Student: A glutamate on one helix of our target, a DNA-binding protein from Streptococcus, lies between loops from both chains of an antibody Fv. What else makes up the site?

The target sequence: MRKRSLREIRKHRRLTQEELALQTGISIRTIARYEKDVAMLRRAKYEKLRLIAAALSVSVDDIFLDDTSVFMKLKH

The starting Fv: VH: QVQLVQSGAEVKKPGASVKVSCKAFGYTFTDYFIHWVRQAPGQGLEWVGWISPQLGFTKYAQKFQGRVTMTRDTSISTAYMELSRLRSDDTAVYYCARLAFRNRGLFFDVWGQGTMVTVSS VL: DIQMTQSPSSVSASVGDRVTIACRASQDVRYDVNWYQQRPGKAPQLLIYAADKLQSGVPSRFSGSGSGTDFTLTINSLQPEDFATYYCQQNYDDPKTFGGGTKLEIK

The predicted pose of the binder on its target:
């Protein structure tokens, strides 16, 4: 299964960064930084990743979190 | 109509706690985050934090971390803010407000009437 | 934290005047700025959202402009009911922050 970047998944769902912020409670600035810097997204608390995944109707495992890999293993 | 109705004014001594309620009417309570904003007499507006009524998740401004607790009871469409270890500079009107989205904007479209909390020795 | 610096802190004007209120963010907030009106003893009310969009029911004499760091609220042809305090607010990052307010007084 191909993992997709946070930005790709958000755009596929036709959500703006503002709408994702609304649904998750995560600030627009933080969402923008997560989309720009996958290392920052990778270090996000699992609770935030779950909120993002739920808002985008995907699993956390569907989100690409690695600079060089198409697979990710997330900690709980 | 859509409205937020808050509990009545409170007078407290330093060191006490206060719990303010905010009851939602006319909309689905769990669809919107509730933010809390306070205003000291003659001063501007200061953000305290938010609660997700659906999930119970919260975020607090750093200056309130450790003293504020936000909760909700979805069965009665009510959000709560409790502030502990009160001091005189906590004297303010405390507002709840609903965060809404429209046309690429995020804004507070509905505000409670405010709850005056007075902290005096 | 993103600071919102609002100017002037007060303005004295007459009915029919044009008034401009400025708000500057310490960092780029894109268009994520709102304007609120507050009458004495009342809760704030939304006027402008997303920098330049008029809230439903707000008279067209109110307008907003700006992006990035510099924002303006303009009131054309001031009416008696417009004498209140005005706050800008950024919703780009947490904590949400407000300008210090501009009190509009009748001359």
């Amino acid at each position: 299964m191909r993992k997709r970047s946070l930005r790709e998944i958000r755009k596929h769902r036709r959500l703006t960064q503002e709408e994702l912020a609304l649904q998750t409670g995560i600030s627009i600035r933080t969402i923008a930084r997560y989309e720009k810097d996958v290392a920052m997204l990778r270090r996000a608390k699992y609770e935030k990743l779950r909120l993002i995944a739920a808002a985008l109707s995907v699993s956390v495992d569907d989100i690409f979190l690695d600079d060089t890999s198409v697979f990710m293993k997330l900690k709980h | 109509q859509v409205q937020l109705v808050q509990s009545g004014a409170e007078v407290k001594k330093p060191g006490a706690s206060v719990k303010v309620s905010c009851k939602a009417f006319g909309y689905t309570f769990t669809d919107y985050f509730i933010h809390w904003v306070r205003q000291a007499p003659g001063q501007g507006l200061e953000w305290v934090g938010w609660i997700s009524p659906q999930l119970g998740f919260t975020k607090y401004a750093q200056k309130f971390q450790g003293r504020v607790t936000m909760t909700r009871d979805t069965s009665i469409s009510t959000a709560y803010m409790e502030l502990s270890r009160l001091r005189s500079d906590d004297t303010a009107v405390y507002y709840c407000a609903r965060l809404a989205f429209r046309n690429r904007g995020l804004f507070f479209d509905v505000w409670g009437q405010g709850t005056m909390v007075t902290v005096s020795s | 934290d993103i600071q919102m610096t609002q100017s002037p802190s007060s303005v004295s004007a007459s009915v029919g005047d044009r008034v401009t209120i400025a708000c500057r963010a310490s960092q780029d907030v894109r268009y994520d700025v709102n304007w609120y009106q507050q009458r004495p003893g009342k809760a704030p009310q939304l006027l402008i959202y997303a920098a330049d969009k008029l809230q439903s029911g707000v008279p067209s004499r109110f307008s907003g402009s700006g992006s990035g760091t510099d924002f303006t609220l303009t009131i054309n042809s001031l009416q008696p009911e417009d004498f209140a305090t005005y706050y800008c607010q950024q919703n780009y990052d947490d904590p949400k922050t407000f300008g210090g307010g501009t009190k509009l007084e009748i001359k």

Tutor: That residue is Glu18. Its helix continues through Leu22 and Thr24 into a loop carrying Gly25 and Ser27, followed by helical Ile28 and Arg29. Leu51 contributes from further along. I mark antibody residues as heavy or light, numbered sequentially along each chain; all others are the target's. The structures and binding effects are model predictions, so experiments might show something different. Each variant is made from, and compared with, the best design so far, called the reference.

Student: Is it true that changing light Asp94 to Tyr would leave predicted binding unaffected?

Tutor: No, binding is predicted to drop. This CDR-L3 aspartate only grazes Gly25 and Ser27, yet with tyrosine the complex cannot be modelled reliably. The ring may be too bulky here, though such faint contacts do not settle the cause.

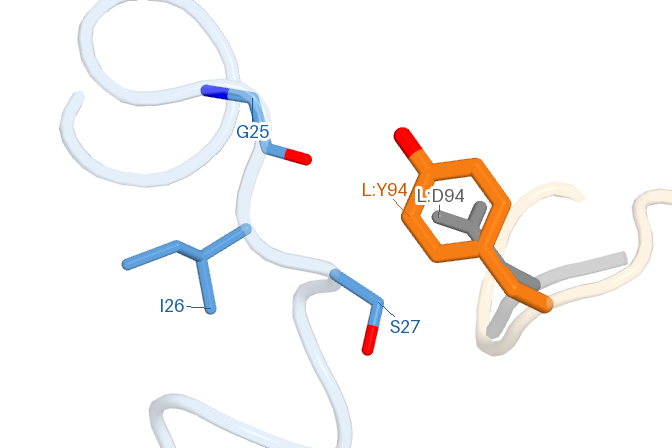
Light Asp94 to Tyr, overlaid on the reference pose, with the old side chain gray, the new one orange and target Gly25, Ile26 and Ser27 blue. The close-ups each come from a single predicted structure, whose polar contacts are dashed; the text goes by what most predictions agree on, which may be fewer bonds.

Student: Is the heavy Phe33 to Tyr variant expected to bind less well than the reference?

Tutor: Yes, weaker binding is predicted. The CDR-H1 phenylalanine rests against Thr24 and Gly25, where the helix ends, and the variant has no dependable placement. Tyrosine adds only a hydroxyl, which perhaps finds neither room nor a polar partner.

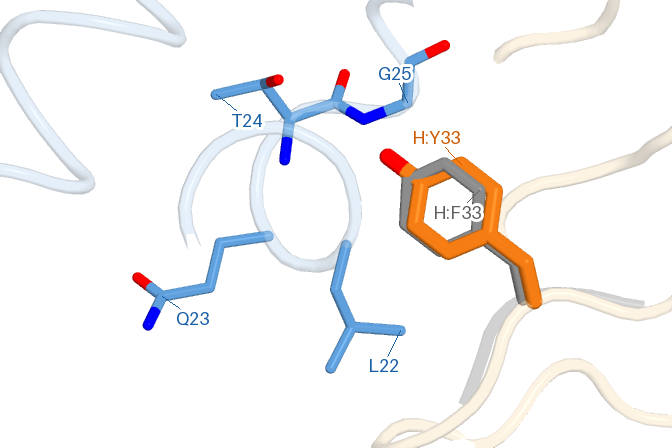
Heavy Phe33 to Tyr, beside target Leu22, Gln23, Thr24 and Gly25.

Student: What is your best estimate of whether light Asp93 to Val strengthens, weakens or preserves modelled binding?

Tutor: Weakens, by this prediction. In CDR-L3, the aspartate hydrogen-bonds to Ser27 and lies against Arg29, forming a salt bridge. Valine can supply neither polar interaction, which probably explains why the variant's position on the target becomes uncertain.

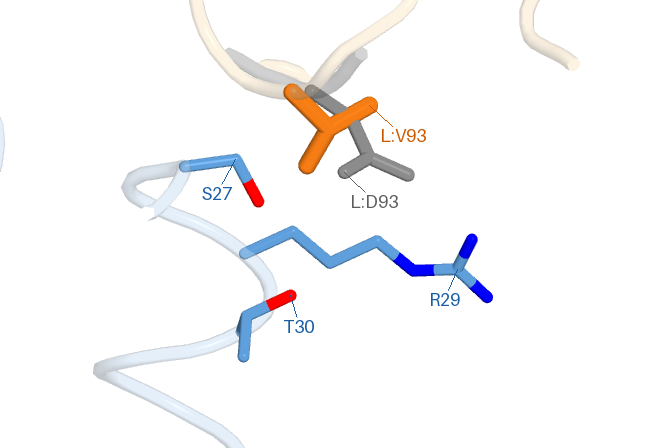
Light Asp93 to Val, overlaid on the reference pose near target Ser27, Arg29 and Thr30.

Student: Tell me whether light Arg30 to Glu raises, lowers or preserves computed binding.

Tutor: It lowers predicted binding. This CDR-L1 arginine makes a hydrogen bond to Gln17 and a salt bridge with Glu18. No trustworthy arrangement emerges for the variant, but another negative charge would plausibly repel Glu18, which already has light Asp32 close by.

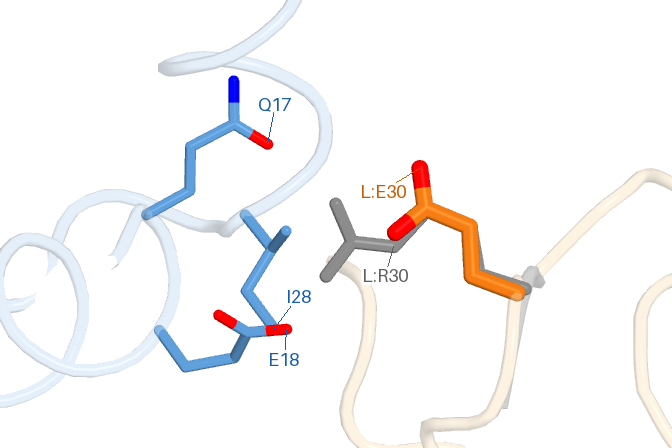
Light Arg30 to Glu, overlaid on the reference pose near target Gln17, Glu18 and Ile28.

Student: Is modelled binding diminished in the light Asp32 to Tyr variant?

Tutor: No, it is predicted to be enhanced. The CDR-L1 aspartate touches Ile28 but puts a like charge near Glu18. Tyrosine lies against both and hydrogen-bonds to Glu18, so it likely trades repulsion for attraction. Elsewhere, light Arg30 loses its bonds to Gln17 and Glu18, while heavy Arg104 gains a salt bridge with Glu18 and heavy Phe57 meets Glu47. This variant becomes the reference.

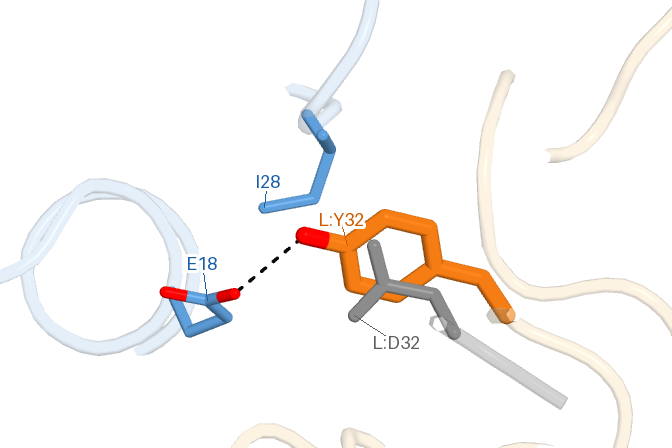
Light Asp32 to Tyr, beside target Glu18 and Ile28.

Student: Is it true that heavy Phe33 to Thr would leave predicted binding unaffected?

Tutor: No, computed binding drops. In the reference, the ring covers Gln23, Thr24 and Gly25, whereas threonine merely brushes Leu22 and Gly25. The backbone hydrogen bond between light Tyr92 and Ile28 also disappears. Together with the tyrosine result, this suggests that the spot suits a broad, wholly nonpolar ring.

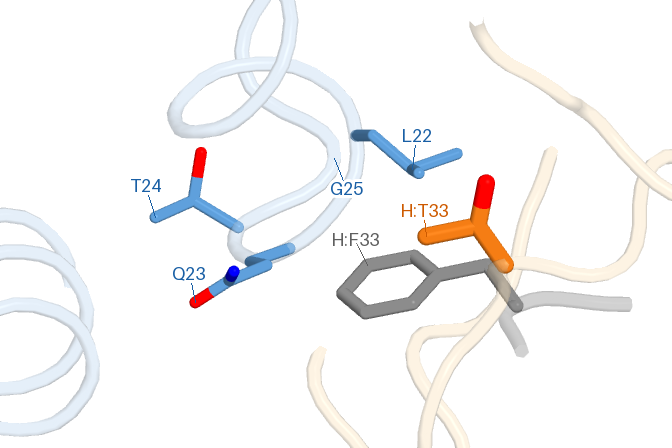
Heavy Phe33 to Thr, beside target Leu22, Gln23, Thr24 and Gly25.

Student: Is the heavy Leu106 to Ile variant predicted to bind less well than the reference?

Tutor: No, comparable binding is expected. This CDR-H3 leucine nestles among Glu18, Leu22 and Ile28. Isoleucine, equally large but differently branched, gives up Leu22 and keeps the others, apparently at little cost. The reference retains leucine.

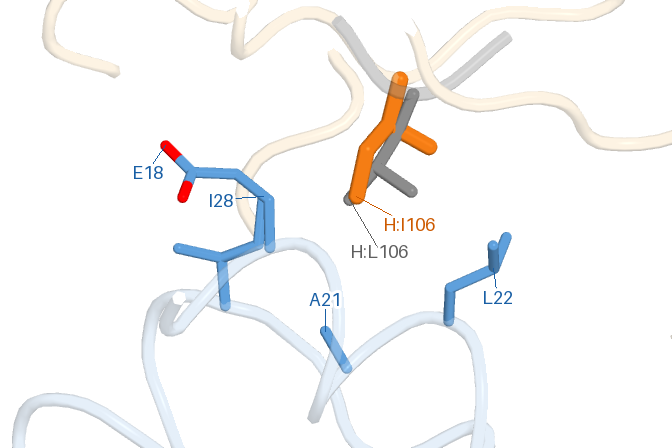
Heavy Leu106 to Ile, among target Glu18, Ala21, Leu22 and Ile28.

Student: Could you estimate whether light Tyr31 to His strengthens, weakens or preserves computed binding?

Tutor: Preserves it, by this prediction. The CDR-L1 tyrosine hydrogen-bonds to Glu18, which the shorter histidine scarcely reaches. Heavy Trp50 also loses a hydrogen bond to the Gly25 backbone, and heavy Phe57 parts from Glu47. The contacts do not explain why these losses are tolerated. The replacement is not carried forward.

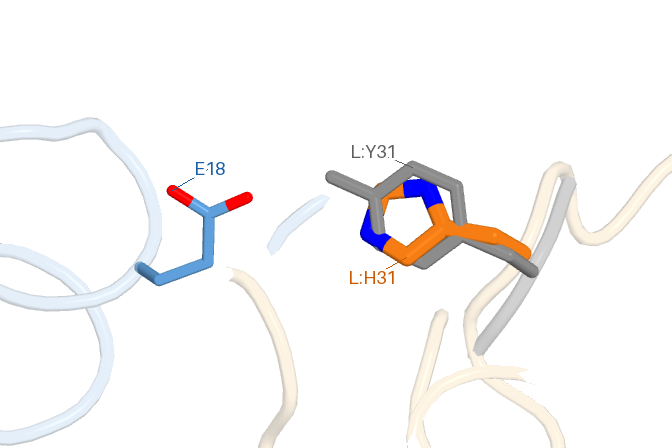
Light Tyr31 to His, beside target Glu18.

Student: Does heavy Arg104 to Tyr raise, lower or preserve predicted binding?

Tutor: It preserves modelled binding. The CDR-H3 arginine lies along Glu18 and pairs with its charge, while tyrosine leans on Glu18 and Thr16. Either the added contact offsets the lost salt bridge, or that bridge contributes little. Arginine stays in the reference.

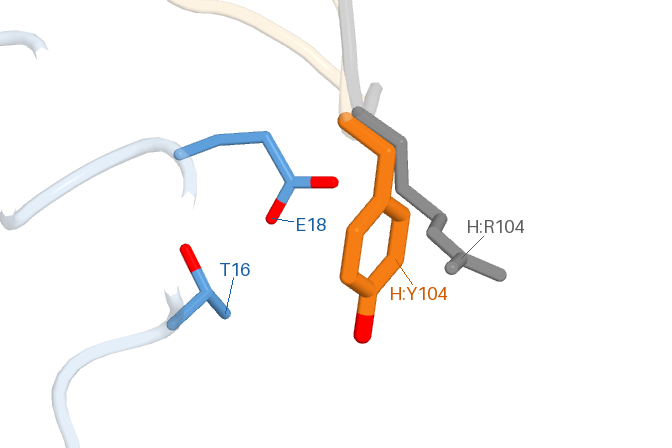
Heavy Arg104 to Tyr, beside target Thr16 and Glu18.

Student: Is computed binding diminished in the light Asp93 to Gln variant?

Tutor: Yes, greatly diminished in the prediction, with no reliable bound structure. Glutamine can form hydrogen bonds, but it is longer than the aspartate that reaches Ser27 and has no charge to pair with Arg29. As valine also fares poorly, a short acidic side chain seems to matter.

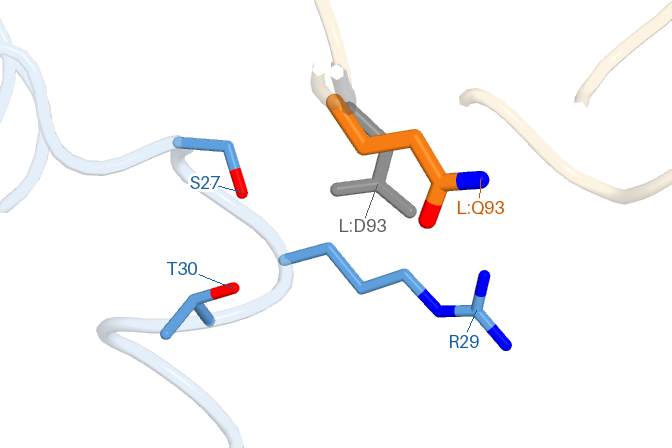
Light Asp93 to Gln, overlaid on the reference pose near target Ser27, Arg29 and Thr30.

Student: Is it true that light Tyr92 to Arg would leave modelled binding unaffected?

Tutor: No, predicted binding drops steeply. This CDR-L3 tyrosine sits against Ile28 and Arg29, and its backbone hydrogen-bonds to theirs. With arginine the placement is uncertain. Losing the ring may unsettle that backbone pairing, and a positive charge near Arg29 could add to the cost.

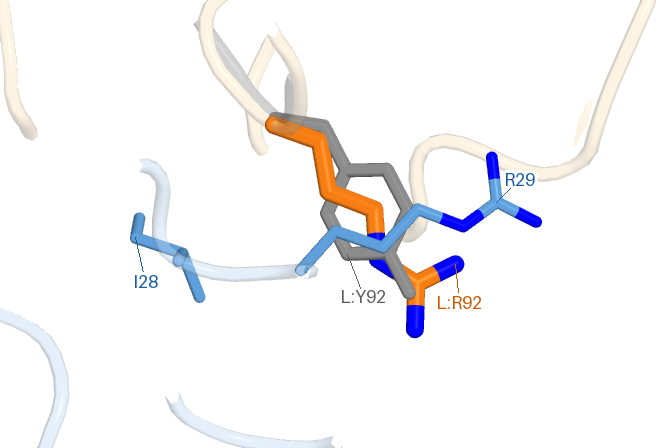
Light Tyr92 to Arg, beside target Ile28 and Arg29.

Student: Would the light Tyr32 to Arg variant be expected to bind less well than the reference?

Tutor: Yes, far weaker binding is predicted. Arginine might seem a natural partner for Glu18, but no convincing complex emerges. Tyrosine offers a hydrogen bond to Glu18 and a flat surface for Ile28. Since it outperforms both aspartate and arginine, I infer that this neutral, aromatic fit matters more than charge pairing.

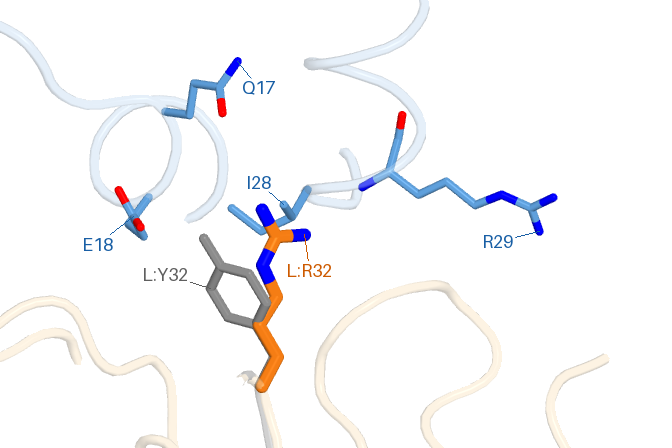
Light Tyr32 to Arg, overlaid on the reference pose near target Gln17, Glu18, Ile28 and Arg29.

Student: What is your best estimate for light Tyr92 to His: is computed binding strengthened, weakened or preserved?

Tutor: Weakened severely, by this prediction, and the Fv cannot be placed with any certainty. Histidine keeps a ring, but a smaller, more polar one that probably cannot cover Ile28 and Arg29 as tyrosine does. It is usually neutral, so charge alone is unlikely to explain this position's sensitivity.

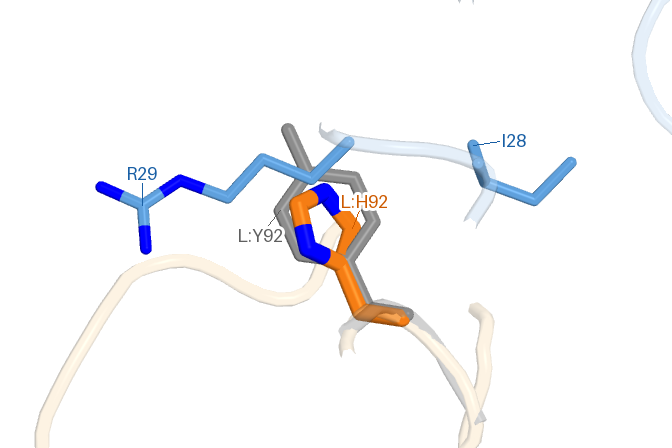
Light Tyr92 to His, overlaid on the reference pose near target Ile28 and Arg29.

Student: Tell me whether heavy Phe101 to Leu raises, lowers or preserves predicted binding.

Tutor: It raises computed binding. At this CDR-H3 position, both side chains rest on Glu18, Glu19 and Leu22, so the contacts alone do not explain the gain. The smaller leucine may sit more comfortably on the helix while remaining hydrophobic. It joins light Tyr32 in the new reference.

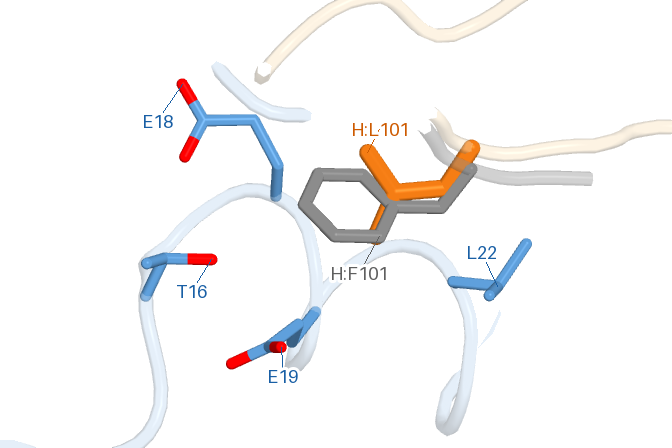
Heavy Phe101 to Leu, beside target Thr16, Glu18, Glu19 and Leu22.

Student: Is predicted binding diminished in the heavy Phe57 to Arg variant?

Tutor: No, modelled binding is enhanced. The CDR-H2 phenylalanine touches Leu51. Arginine keeps that contact and adds a hydrogen bond to the Thr24 backbone, although heavy Trp50 loses its bond to the Gly25 backbone. Arginine's hydrocarbon stem and hydrogen-donating tip plausibly suit this mixed surface. This variant becomes the reference.

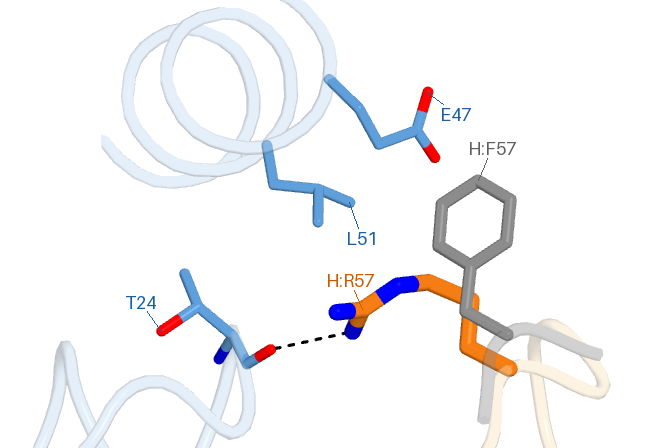
Heavy Phe57 to Arg, beside target Thr24, Glu47 and Leu51.

Student: Is it true that light Tyr92 to Gln would leave computed binding unaffected?

Tutor: No, binding is predicted to fall sharply, leaving the bound arrangement in doubt. Glutamine has the same backbone groups to offer Ile28 and Arg29, as do arginine and histidine. Their shared outcome suggests that tyrosine's large ring helps hold those groups in position.

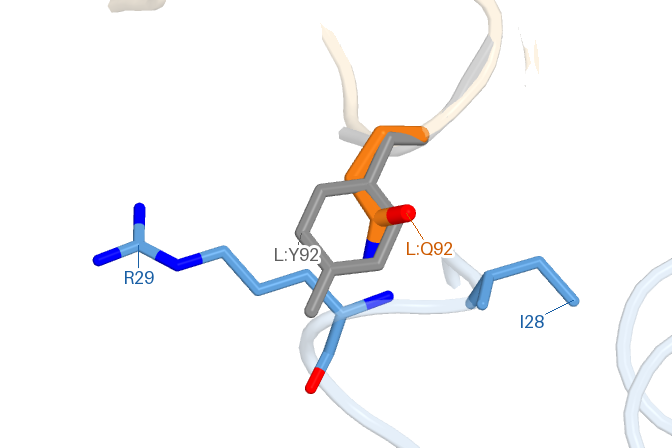
Light Tyr92 to Gln, overlaid on the reference pose near target Ile28 and Arg29.

Student: Which design comes out best overall?

Tutor: The one combining light Asp32 to Tyr, heavy Phe101 to Leu and heavy Phe57 to Arg. It is predicted to bind far better than the starting Fv, and its interface is modelled with confidence.

Its sequence: VH: QVQLVQSGAEVKKPGASVKVSCKAFGYTFTDYFIHWVRQAPGQGLEWVGWISPQLGRTKYAQKFQGRVTMTRDTSISTAYMELSRLRSDDTAVYYCARLALRNRGLFFDVWGQGTMVTVSS VL: DIQMTQSPSSVSASVGDRVTIACRASQDVRYYVNWYQQRPGKAPQLLIYAADKLQSGVPSRFSGSGSGTDFTLTINSLQPEDFATYYCQQNYDDPKTFGGGTKLEIK

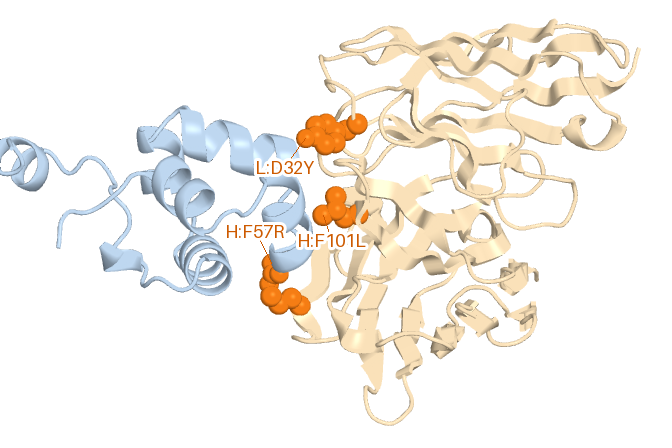
The whole final complex, with the target pale blue, the binder pale orange and the side chains that differ from the start as orange spheres.

Student: So what does this target want from a binder?

Tutor: Around Ser27, Ile28 and Arg29, the predictions favor light Tyr92 for its ring and backbone pairing, beside the short, acidic light Asp93. Between Glu18 and Ile28 they favor light Tyr32, a neutral ring able to hydrogen-bond. Along the helix to Gly25 they favor nonpolar side chains, with heavy Leu101 against Leu22 and heavy Phe33 over the helix end. Between Thr24 and Leu51 they prefer heavy Arg57, long with a polar tip.

There is some latitude at light 31, heavy 104 and heavy 106, where histidine, tyrosine and isoleucine respectively make little computed difference. The predictions advise against aspartate or arginine at light 32, removing the acid at light 93, giving up tyrosine at light 92, and shrinking or hydroxylating heavy Phe33. At least in the starting design, they also disfavor glutamate at light 30 and tyrosine at light 94.